Lactoylglutathione lyase, also known as glyoxalase I, is an enzyme that helps detoxify methylglyoxal. The binder considered here is a helical miniprotein of 94 residues.

Target sequence: MTPTAIDHVVLYAADVDETAAFYERCGMTRETFAGGRVAVTFGDAKINLHRAGDEYVPHARAPTSGAADFCLLVDETASEAAEQLEREGIAVVEGPVEKTGARGPMTSVYVNDPDGNLVEFASYG

Starting binder sequence: SAVESGKERYRQAHRETFQLMKELKAAVAEGSPEALDIARRTRAKLDEAEGIIEELARLAGGDPEILHMVEGMQIQVASLQRNIAAKIAELEAQ

Structure prediction before any mutation:
């Protein structure tokens, strides 16, 4: 068998609505599914949000809020992404900086989501 | 402008908060007796950031673009404030 893409990941949020609103400010779309479960969608993928302390089963062995760190690709330049994030009130904590991604050199900006997850927005230019 | 000055002060307070949180993580990992002090300084910086947000809200004068930005800032600072409060409680219980 051959994996082809990440379909979704899970984050554990202290406040699901607050976290969904954060990712909407990052350009994602909120989705409600399965009788009130919440996700945020982007491209062909999504992030499913579990309420910390009331996680949907099955879940990770240690469903810890704030433990994730992941990179999202954007079509904008890193500088344009940083400006857009700041217009939404999301402080850029690092970048634009040069990094190495799966396809080689890229430029990244970093923010924190409401639970302290480290979210990287990267541009291959 | 007063709004642009407030935005710059907010960015600086946020960067300082992030730096203190990095120092806190290292101090906790080392079992350092300074961890609680660093956590309390982090909380103080977040309170400063909250004051800047309140100033920006007053300066907005009903401007929906500025109020939208302020809302996003409030979400981020409130979340960090909850996280640092929990860490302080944990450290005080030791």
């Amino acid at each position: 068998m051959t994996p082809t893409a990440i379909d979704h990941v899970v984050l554990y949020a202290a406040d699901v609505d607050e976290t969904a609103a954060f990712y909407e400010r990052c350009g994602m779309t909120r989705e409600t599914f399965a009788g009130g479960r919440v996700a945020v969608t982007f491209g062909d993928a999504k992030i499913n949000l579990h309420r910390a302390g009331d996680e949907y089963v099955p879940h990770a062995r240690a469903p810890t809020s704030g433990a994730a760190d992941f990179c999202l690709l954007v079509d904008e330049t890193a500088s344009e992404a940083a400006e857009q994030l700041e217009r939404e009130g999301i402080a850029v904590v690092e970048g634009p900086v040069e990094k190495t991604g799966a396809r080689g050199p890229m430029t990244s900006v970093y923010v924190n989501d409401p639970d302290g997850n480290l979210v990287e927005f990267a541009s291959y230019g | 402008s007063a709004v642009e000055s407030g935005k710059e002060r907010y960015r600086q307070a946020h960067r300082e908060t992030f730096q203190l949180m990095k120092e806190l993580k290292a101090a906790v990992a080392e079992g350092s007796p300074e961890a609680l002090d660093i956590a309390r300084r982090t909380r103080a910086k977040l309170d400063e950031a909250e004051g800047i947000i309140e100033e920006l809200a007053r300066l907005a004068g009903g401007d929906p673009e500025i109020l939208h930005m302020v809302e996003g800032m409030q979400i981020q600072v409130a979340s960090l404030q909850r996280n640092i409060a929990a860490k302080i409680a944990e450290l005080e219980a030791q």

The site on the target spans a helical face bearing Glu18, Phe22 and Arg25, the stretch from Glu86 to Val93, and the turn from Asn112 to Gly116. The binder meets it with helices 1 and 3. All structures and outcomes described here are computed, and none has been measured experimentally. Each candidate is compared with the parent sequence, the best design up to that point, and substitutions always refer to the binder.

## Candidate 1: Gln76Arg

Gln76Arg is predicted to weaken binding greatly. In the parent, Gln76 on helix 3 hydrogen-bonds to the backbone of target Ala91 and Asn112, whereas the variant cannot be placed with confidence. A long, charged side chain may be hard to accommodate so close to the target's main chain. The parent is retained.

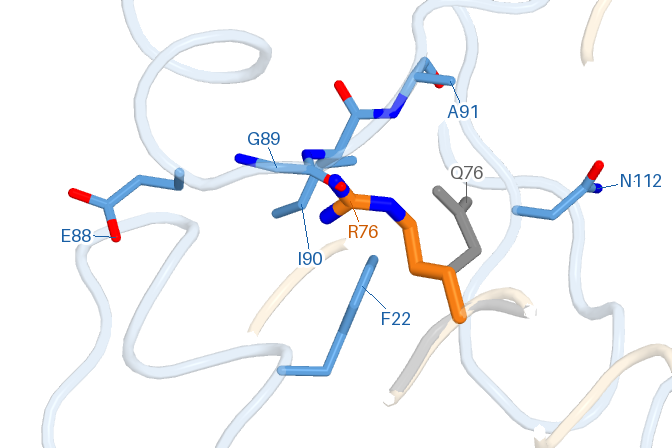
Gln76Arg laid onto the parent's pose, with the old side chain in gray, the new in orange, and target residues including Phe22, Ala91 and Asn112 in blue. In every panel, a dashed line is a polar contact in that particular model; some don't hold up in repeat predictions, and the text doesn't count them.

## Candidate 2: Tyr10Glu and Met73Trp

Together, Tyr10Glu and Met73Trp are expected to hurt badly. Tyr10 on helix 1 only grazes target Ala91, while Met73 on helix 3 lies against Gly89 and shares a backbone hydrogen bond with it. No reliable pose emerges for the variant. The bulky indole could disrupt that close approach, but its effect cannot be separated from that of the new charge. Neither is kept.

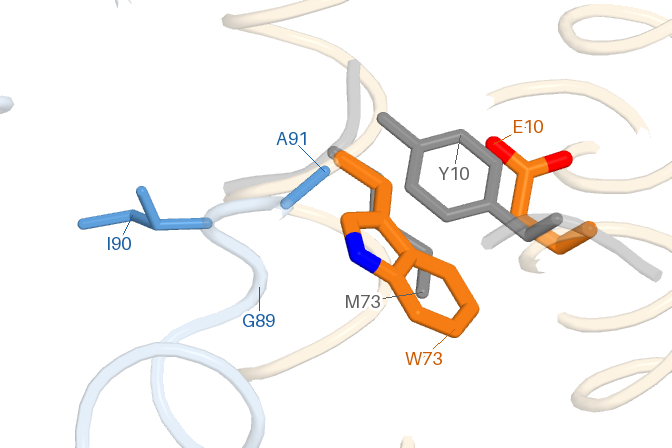
Tyr10Glu and Met73Trp beside target Gly89, Ile90 and Ala91.

## Candidate 3: Gly72Gln

With Gly72Gln, predicted binding is sharply reduced. Gly72 on helix 3 makes only slight contact with target Arg25, Glu88 and Gly89, and with glutamine the complex becomes uncertain. A sparsely contacting glycine can mark a spot where the helix passes too near the target to admit a side chain. The parent stands.

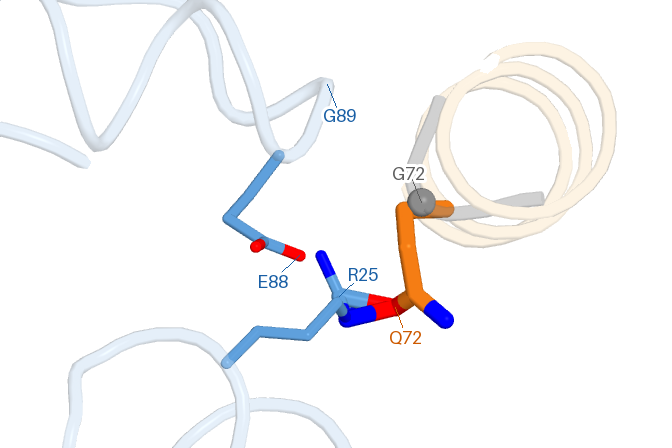
Gly72Gln with target Arg25, Glu88 and Gly89.

## Candidate 4: Gly72Tyr

Gly72Tyr is predicted to be strongly deleterious. Glycine's light contact with target Arg25, Glu88 and Gly89 again gives way to an unresolved binding mode. An aromatic ring fares as poorly as a flexible amide, which points to lack of room, and it is discarded.

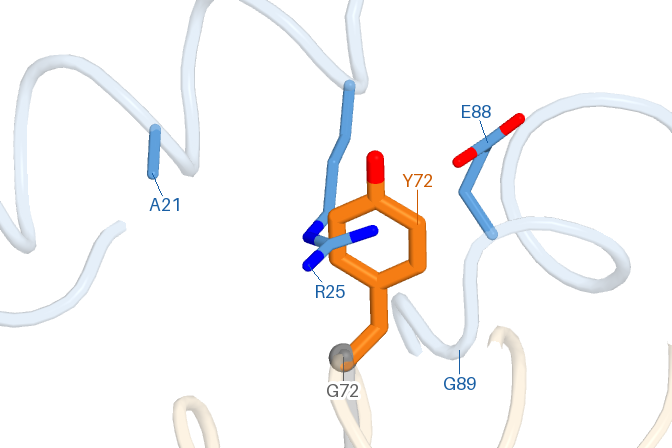
Gly72Tyr laid onto the parent's pose, near target Ala21, Arg25, Glu88 and Gly89.

## Candidate 5: Met73His

Met73His is predicted to weaken binding. Methionine's packing and backbone hydrogen bond at target Gly89 have no dependable counterpart, because the variant's position is uncertain. Histidine has the same backbone groups, so the difference presumably lies in the side chain: a flexible, nonpolar one may settle against Gly89 better than a rigid ring. Methionine stays.

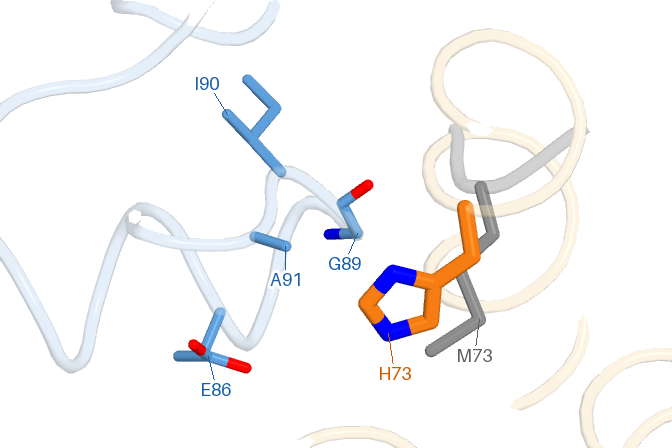
Met73His near target Glu86, Gly89, Ile90 and Ala91.

## Candidate 6: Gly72Ser

Gly72Ser is expected to hurt considerably. Serine adds only a hydroxymethyl group where glycine skims target Arg25, Glu88 and Gly89, yet no convincing complex results. Even a small side chain appears to be too much, and glycine is kept.

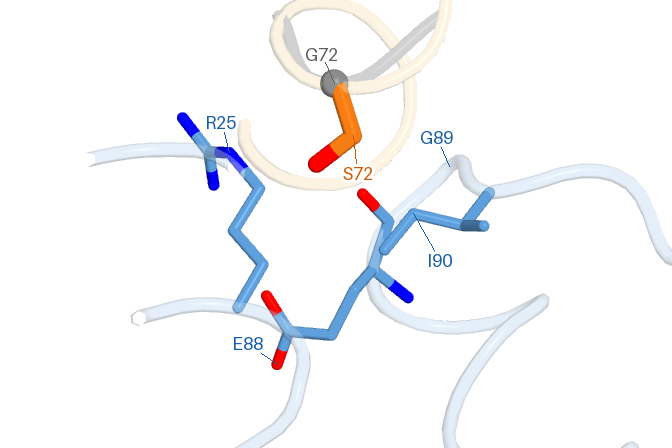
Gly72Ser laid onto the parent's pose, beside target Arg25, Glu88, Gly89 and Ile90.

## Candidate 7: Asn83Arg

Asn83Arg is predicted to strengthen binding. Asn83 on helix 3 scarcely reaches target Pro114, Asp115 and Gly116. Arginine forms salt bridges with target Glu18 and Asp115 and hydrogen-bonds to the Pro114 backbone, so its length and charge seem well matched to this acidic patch.

The pose also shifts. Binder Phe18 moves from target Val93 to Gly116, binder Arg15 settles against Val93, and binder Lys25 hydrogen-bonds to the backbone of target Ser65. Binder His68 and Glu71 lose their polar links to target Arg25. This candidate becomes the parent.

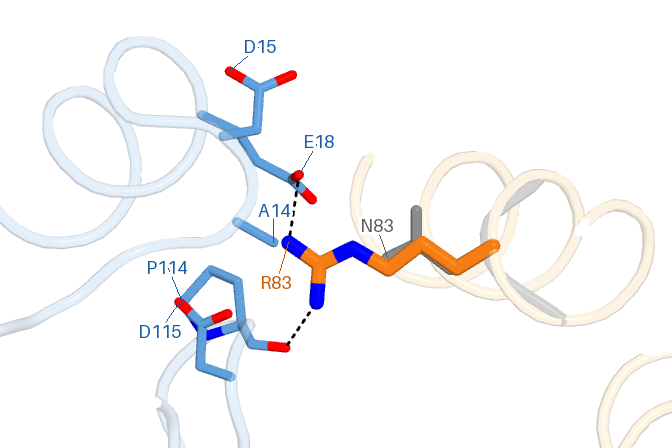
Asn83Arg, with the old binder laid onto the new pose, near target Glu18, Pro114 and Asp115.

## Candidate 8: His14Phe and Ser79Ile

Predicted binding is improved by His14Phe and Ser79Ile together. On helix 1, phenylalanine rests on target Ala91 as histidine did. On helix 3, serine's hydrogen bond to target Glu18 is exchanged for isoleucine packing against the same residue. Both may bury more nonpolar surface, although neither can be credited alone. Both are carried forward.

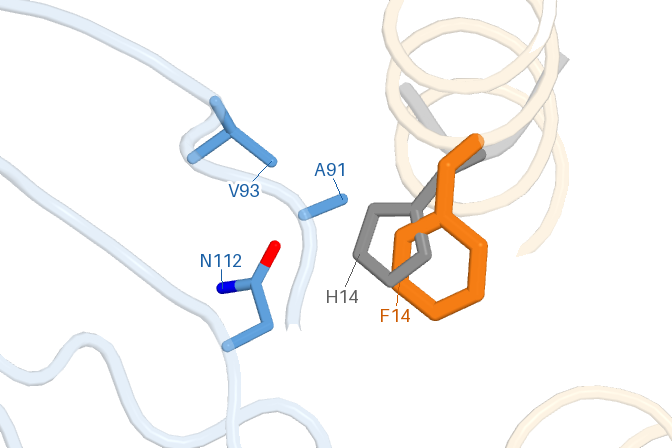
His14Phe with target Ala91, Val93 and Asn112.

## Candidate 9: Phe18Met and Met21Arg

The combination of Phe18Met and Met21Arg is predicted to be highly deleterious. Both lie on helix 1, where Phe18 covers target Asn112 and Gly116 and Met21 has no persistent target contact. The variant yields no trustworthy pose. Either the missing ring or the added charge could be responsible, and the pair is dropped.

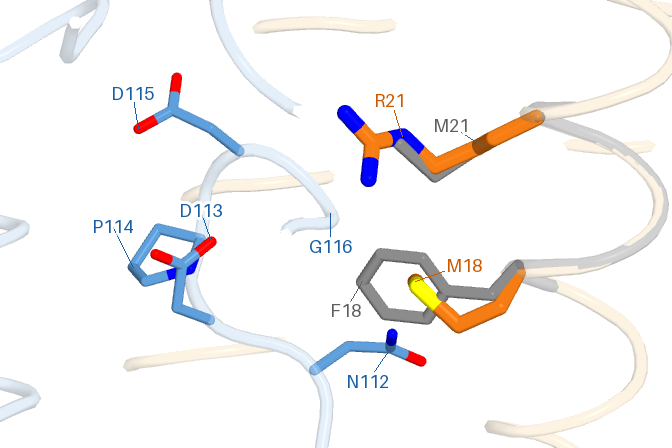
Phe18Met and Met21Arg laid onto the parent's pose, beside target residues Asn112 to Gly116.

## Candidate 10: Met69Leu

Met69Leu is expected to hurt. Met69 on helix 3 brushes target Glu86, Arg87, Glu88 and Gly89, and leucine does the same except at Glu88. So small a difference does not readily explain the outcome, though a branched side chain may fit this surface less easily. The parent is unchanged.

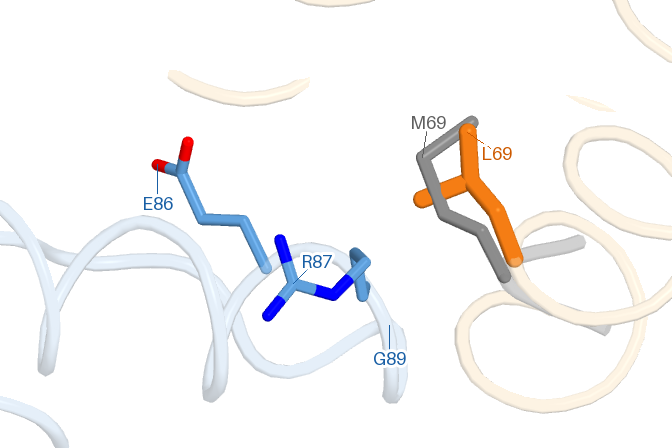
Met69Leu with target Glu86, Arg87 and Gly89.

## Candidate 11: Pro64Glu

Pro64Glu is predicted to be beneficial. Neither residue makes steady contact with the target, so the contacts offer no explanation. The position lies near the start of helix 3, where glutamate can interact favorably with the helix dipole, and the effect may be indirect. The substitution enters the parent sequence.

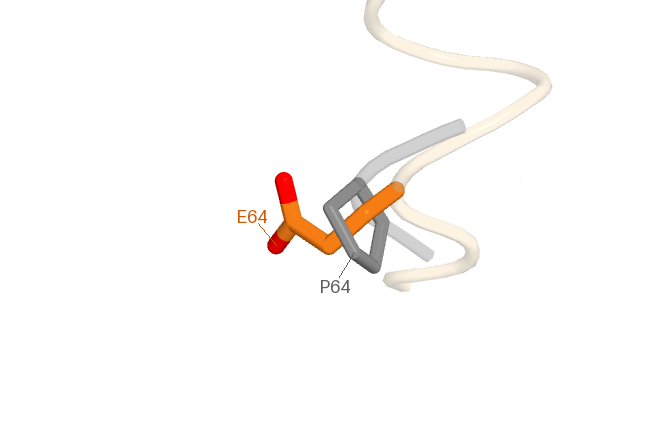
Pro64Glu, with no target residue close enough to be drawn.

## Candidate 12: Met21Arg

On its own, Met21Arg is predicted to weaken binding substantially. Where methionine has no lasting contact, arginine just reaches target Pro114, Asp115 and Gly116 without forming a salt bridge. Meanwhile, binder Tyr10 loses its packing on Ala91 and binder Phe18 its packing on Gly116, suggesting that helix 1 is unseated. This substitution could account for the outcome of candidate 9, leaving the effect of Phe18Met unknown. Met21 is retained.

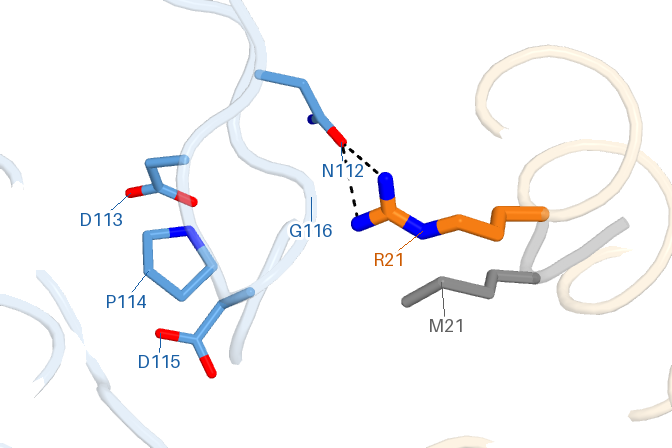
Met21Arg beside target Pro114, Asp115 and Gly116.

## Candidate 13: Lys22Arg and Gln76Met

Lys22Arg and Gln76Met are jointly expected to help. Binder position 22, on helix 1, has no steady target contact with either side chain. In the current pose, Gln76 packs against target Phe22 and Arg25 and hydrogen-bonds to the latter. Methionine keeps the Phe22 contact and exchanges Arg25 for Asp113 and Pro114. A neutral, nonpolar chain plausibly suits these aromatic and proline rings, consistent with the poor showing of arginine at 76, but the pairing prevents firm attribution. Both are adopted.

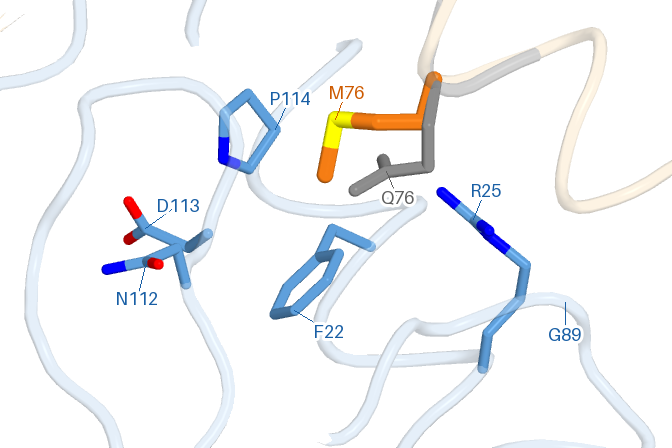
Gln76Met among target Phe22, Arg25, Asp113 and Pro114.

## Candidate 14: Arg15Leu

With Arg15Leu, predicted binding is essentially unchanged. Arg15 on helix 1 packs on target Val93 and hydrogen-bonds to its backbone, while leucine keeps only the packing. Binder Phe14 gains contact with Val93, but Tyr10 leaves target Ala91, and Arg11 loses its packing and salt bridge at target Glu86. The gains and losses may offset one another, and the parent is kept.

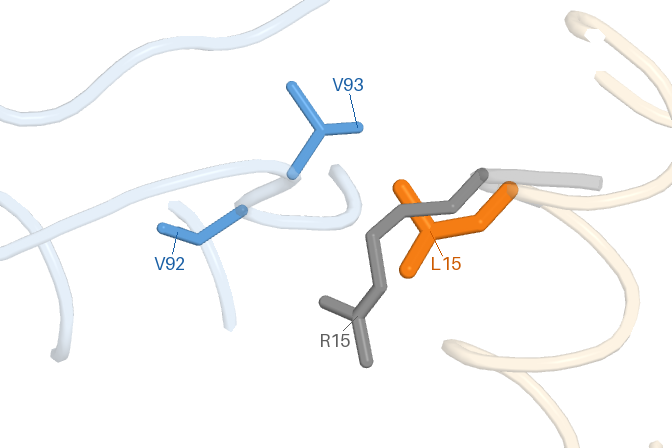
Arg15Leu with target Val92 and Val93.

## Candidate 15: Gly72Ser

In the current parent, Gly72Ser is again predicted to weaken binding severely. Glycine still lies lightly against target Arg25, Glu88 and Gly89, and serine again leaves the pose undetermined. The apparent lack of space persists despite the intervening substitutions, so glycine remains.

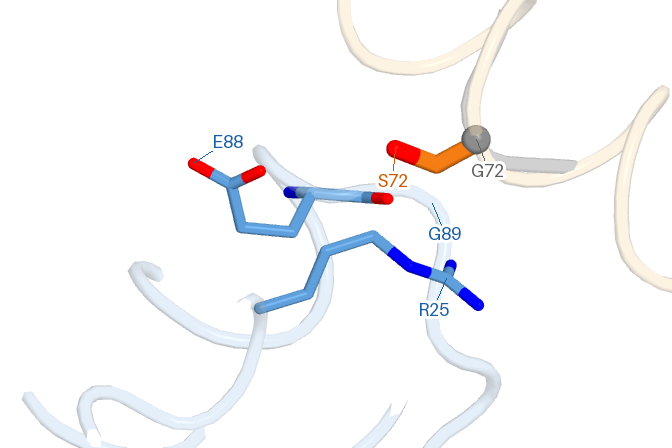
Gly72Ser laid onto the parent's pose, near target Arg25, Glu88 and Gly89.

## Candidate 16: Arg15Lys

Arg15Lys is predicted to be neutral. Lysine preserves the packing on target Val93 and trades the backbone hydrogen bond for a salt bridge with target Glu94. Binder Arg11 gives up Glu86 and packs on Val92, while Tyr10 loses Ala91. Arginine, leucine and lysine all offer an aliphatic stretch to Val93, which may be why they perform alike. Arg15 stays.

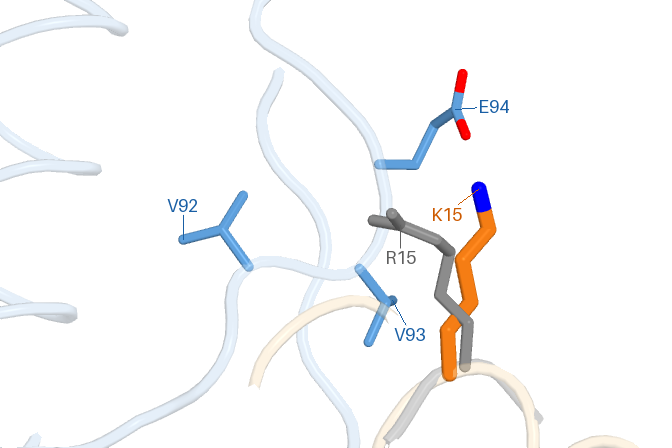
Arg15Lys beside target Val92, Val93 and Glu94.

## Candidate 17: Lys7His and Met69Tyr

Predicted binding is greatly reduced by Lys7His with Met69Tyr. Lys7 on helix 1 forms a salt bridge with target Glu86, which the shorter, mostly uncharged histidine only grazes. Tyrosine packs on target Arg87 in place of methionine's light contact from Glu86 to Gly89. The lost charge pair and the added bulk are both possible causes, and neither substitution is kept.

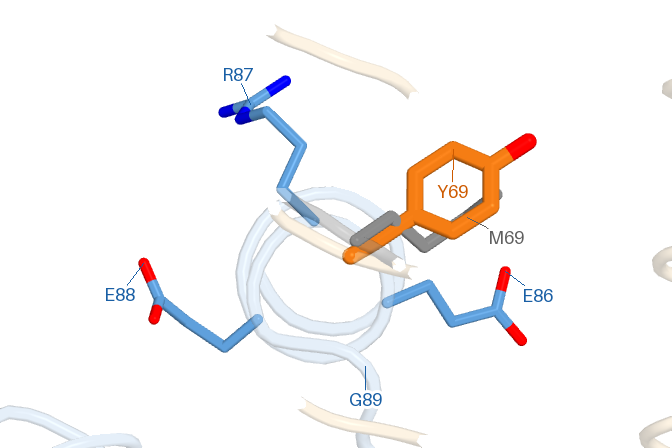
Met69Tyr with target Glu86, Arg87, Glu88 and Gly89.

## Candidate 18: Met69Glu

Met69Glu is expected to hurt markedly. Methionine's glancing contacts give way to a complex that cannot be modelled with confidence. A carboxylate near target Glu86 and Glu88 would probably be repelled. Taken with the leucine result, this suggests that both shape and charge matter, and methionine is retained.

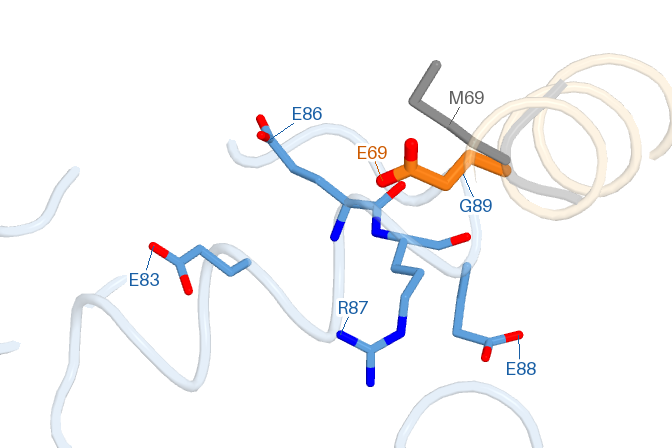
Met69Glu laid onto the parent's pose, near target Glu83, Glu86, Arg87 and Glu88.

## Candidate 19: Arg82Glu

Arg82Glu is predicted to be deleterious. Arg82 on helix 3 forms a salt bridge with target Glu18, whereas glutamate places a like charge beside it. Replacing attraction with repulsion is the likely cause, and the parent stands.

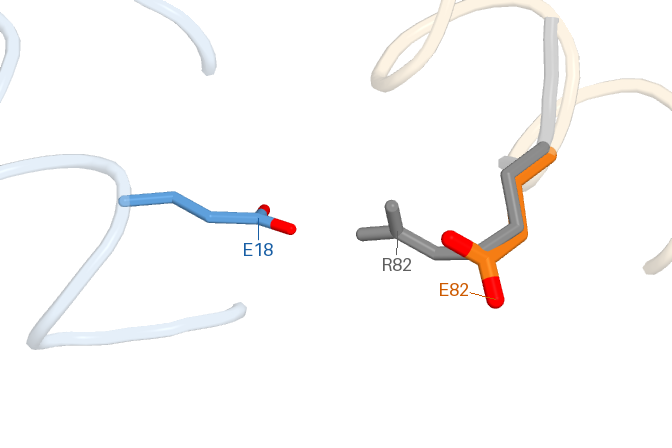
Arg82Glu with target Glu18.

## The final design

The best design is candidate 13, which carries His14Phe, Lys22Arg, Pro64Glu, Gln76Met, Ser79Ile and Asn83Arg. Its predicted binding is far better than that of the starting design, and its interface is modelled with confidence.

Final binder sequence: SAVESGKERYRQAFRETFQLMRELKAAVAEGSPEALDIARRTRAKLDEAEGIIEELARLAGGDEEILHMVEGMQIMVAILQRRIAAKIAELEAQ

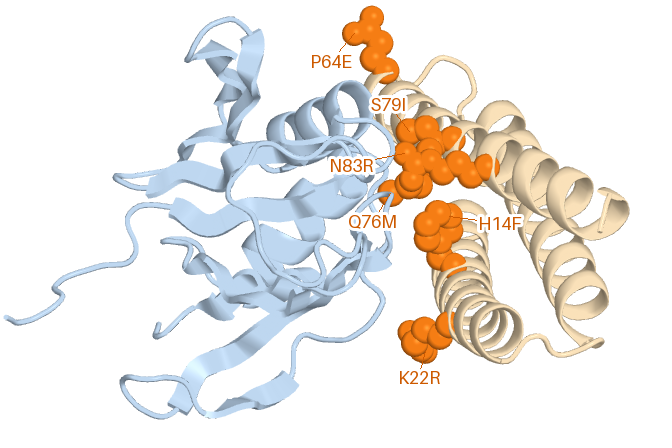
The final complex, with the target in pale blue, the binder in pale orange and side chains that differ from the start as orange spheres.

## What the target asks of a binder

On helix 3, the predictions favor arginine at binder positions 82 and 83, facing the acidic patch of target Glu18 and Asp115. Nearby, they favor nonpolar packing, with Met76 against target Phe22 and Pro114 and Ile79 against Glu18, although each arrived with another substitution. Along the target's Glu86 to Gly89 stretch, the preference is for glycine at binder position 72 and flexible methionines at 69 and 73. Binder His68 and Glu65 also contact this stretch, at Glu88 and Arg87 respectively, but neither is varied.

On helix 1, the favored design lays Tyr10 and Phe14 on target Ala91, and Phe18 on target Asn112 and Gly116. Its Lys7 and Arg11 pair with target Glu86, though the Arg11 bridge can be lost with little net predicted change. None of these is tested alone. Binder position 15 accepts arginine, lysine or leucine against target Val93. Away from the contacts, glutamate is preferred to proline at 64.

The predictions argue against adding a side chain at binder position 72, and against arginine at 21 or 76, histidine at 73, leucine at 69, and negative charge at 69 or 82. Positions 21, 69 and 72 show that a residue with little direct target contact may still be poorly tolerant of change.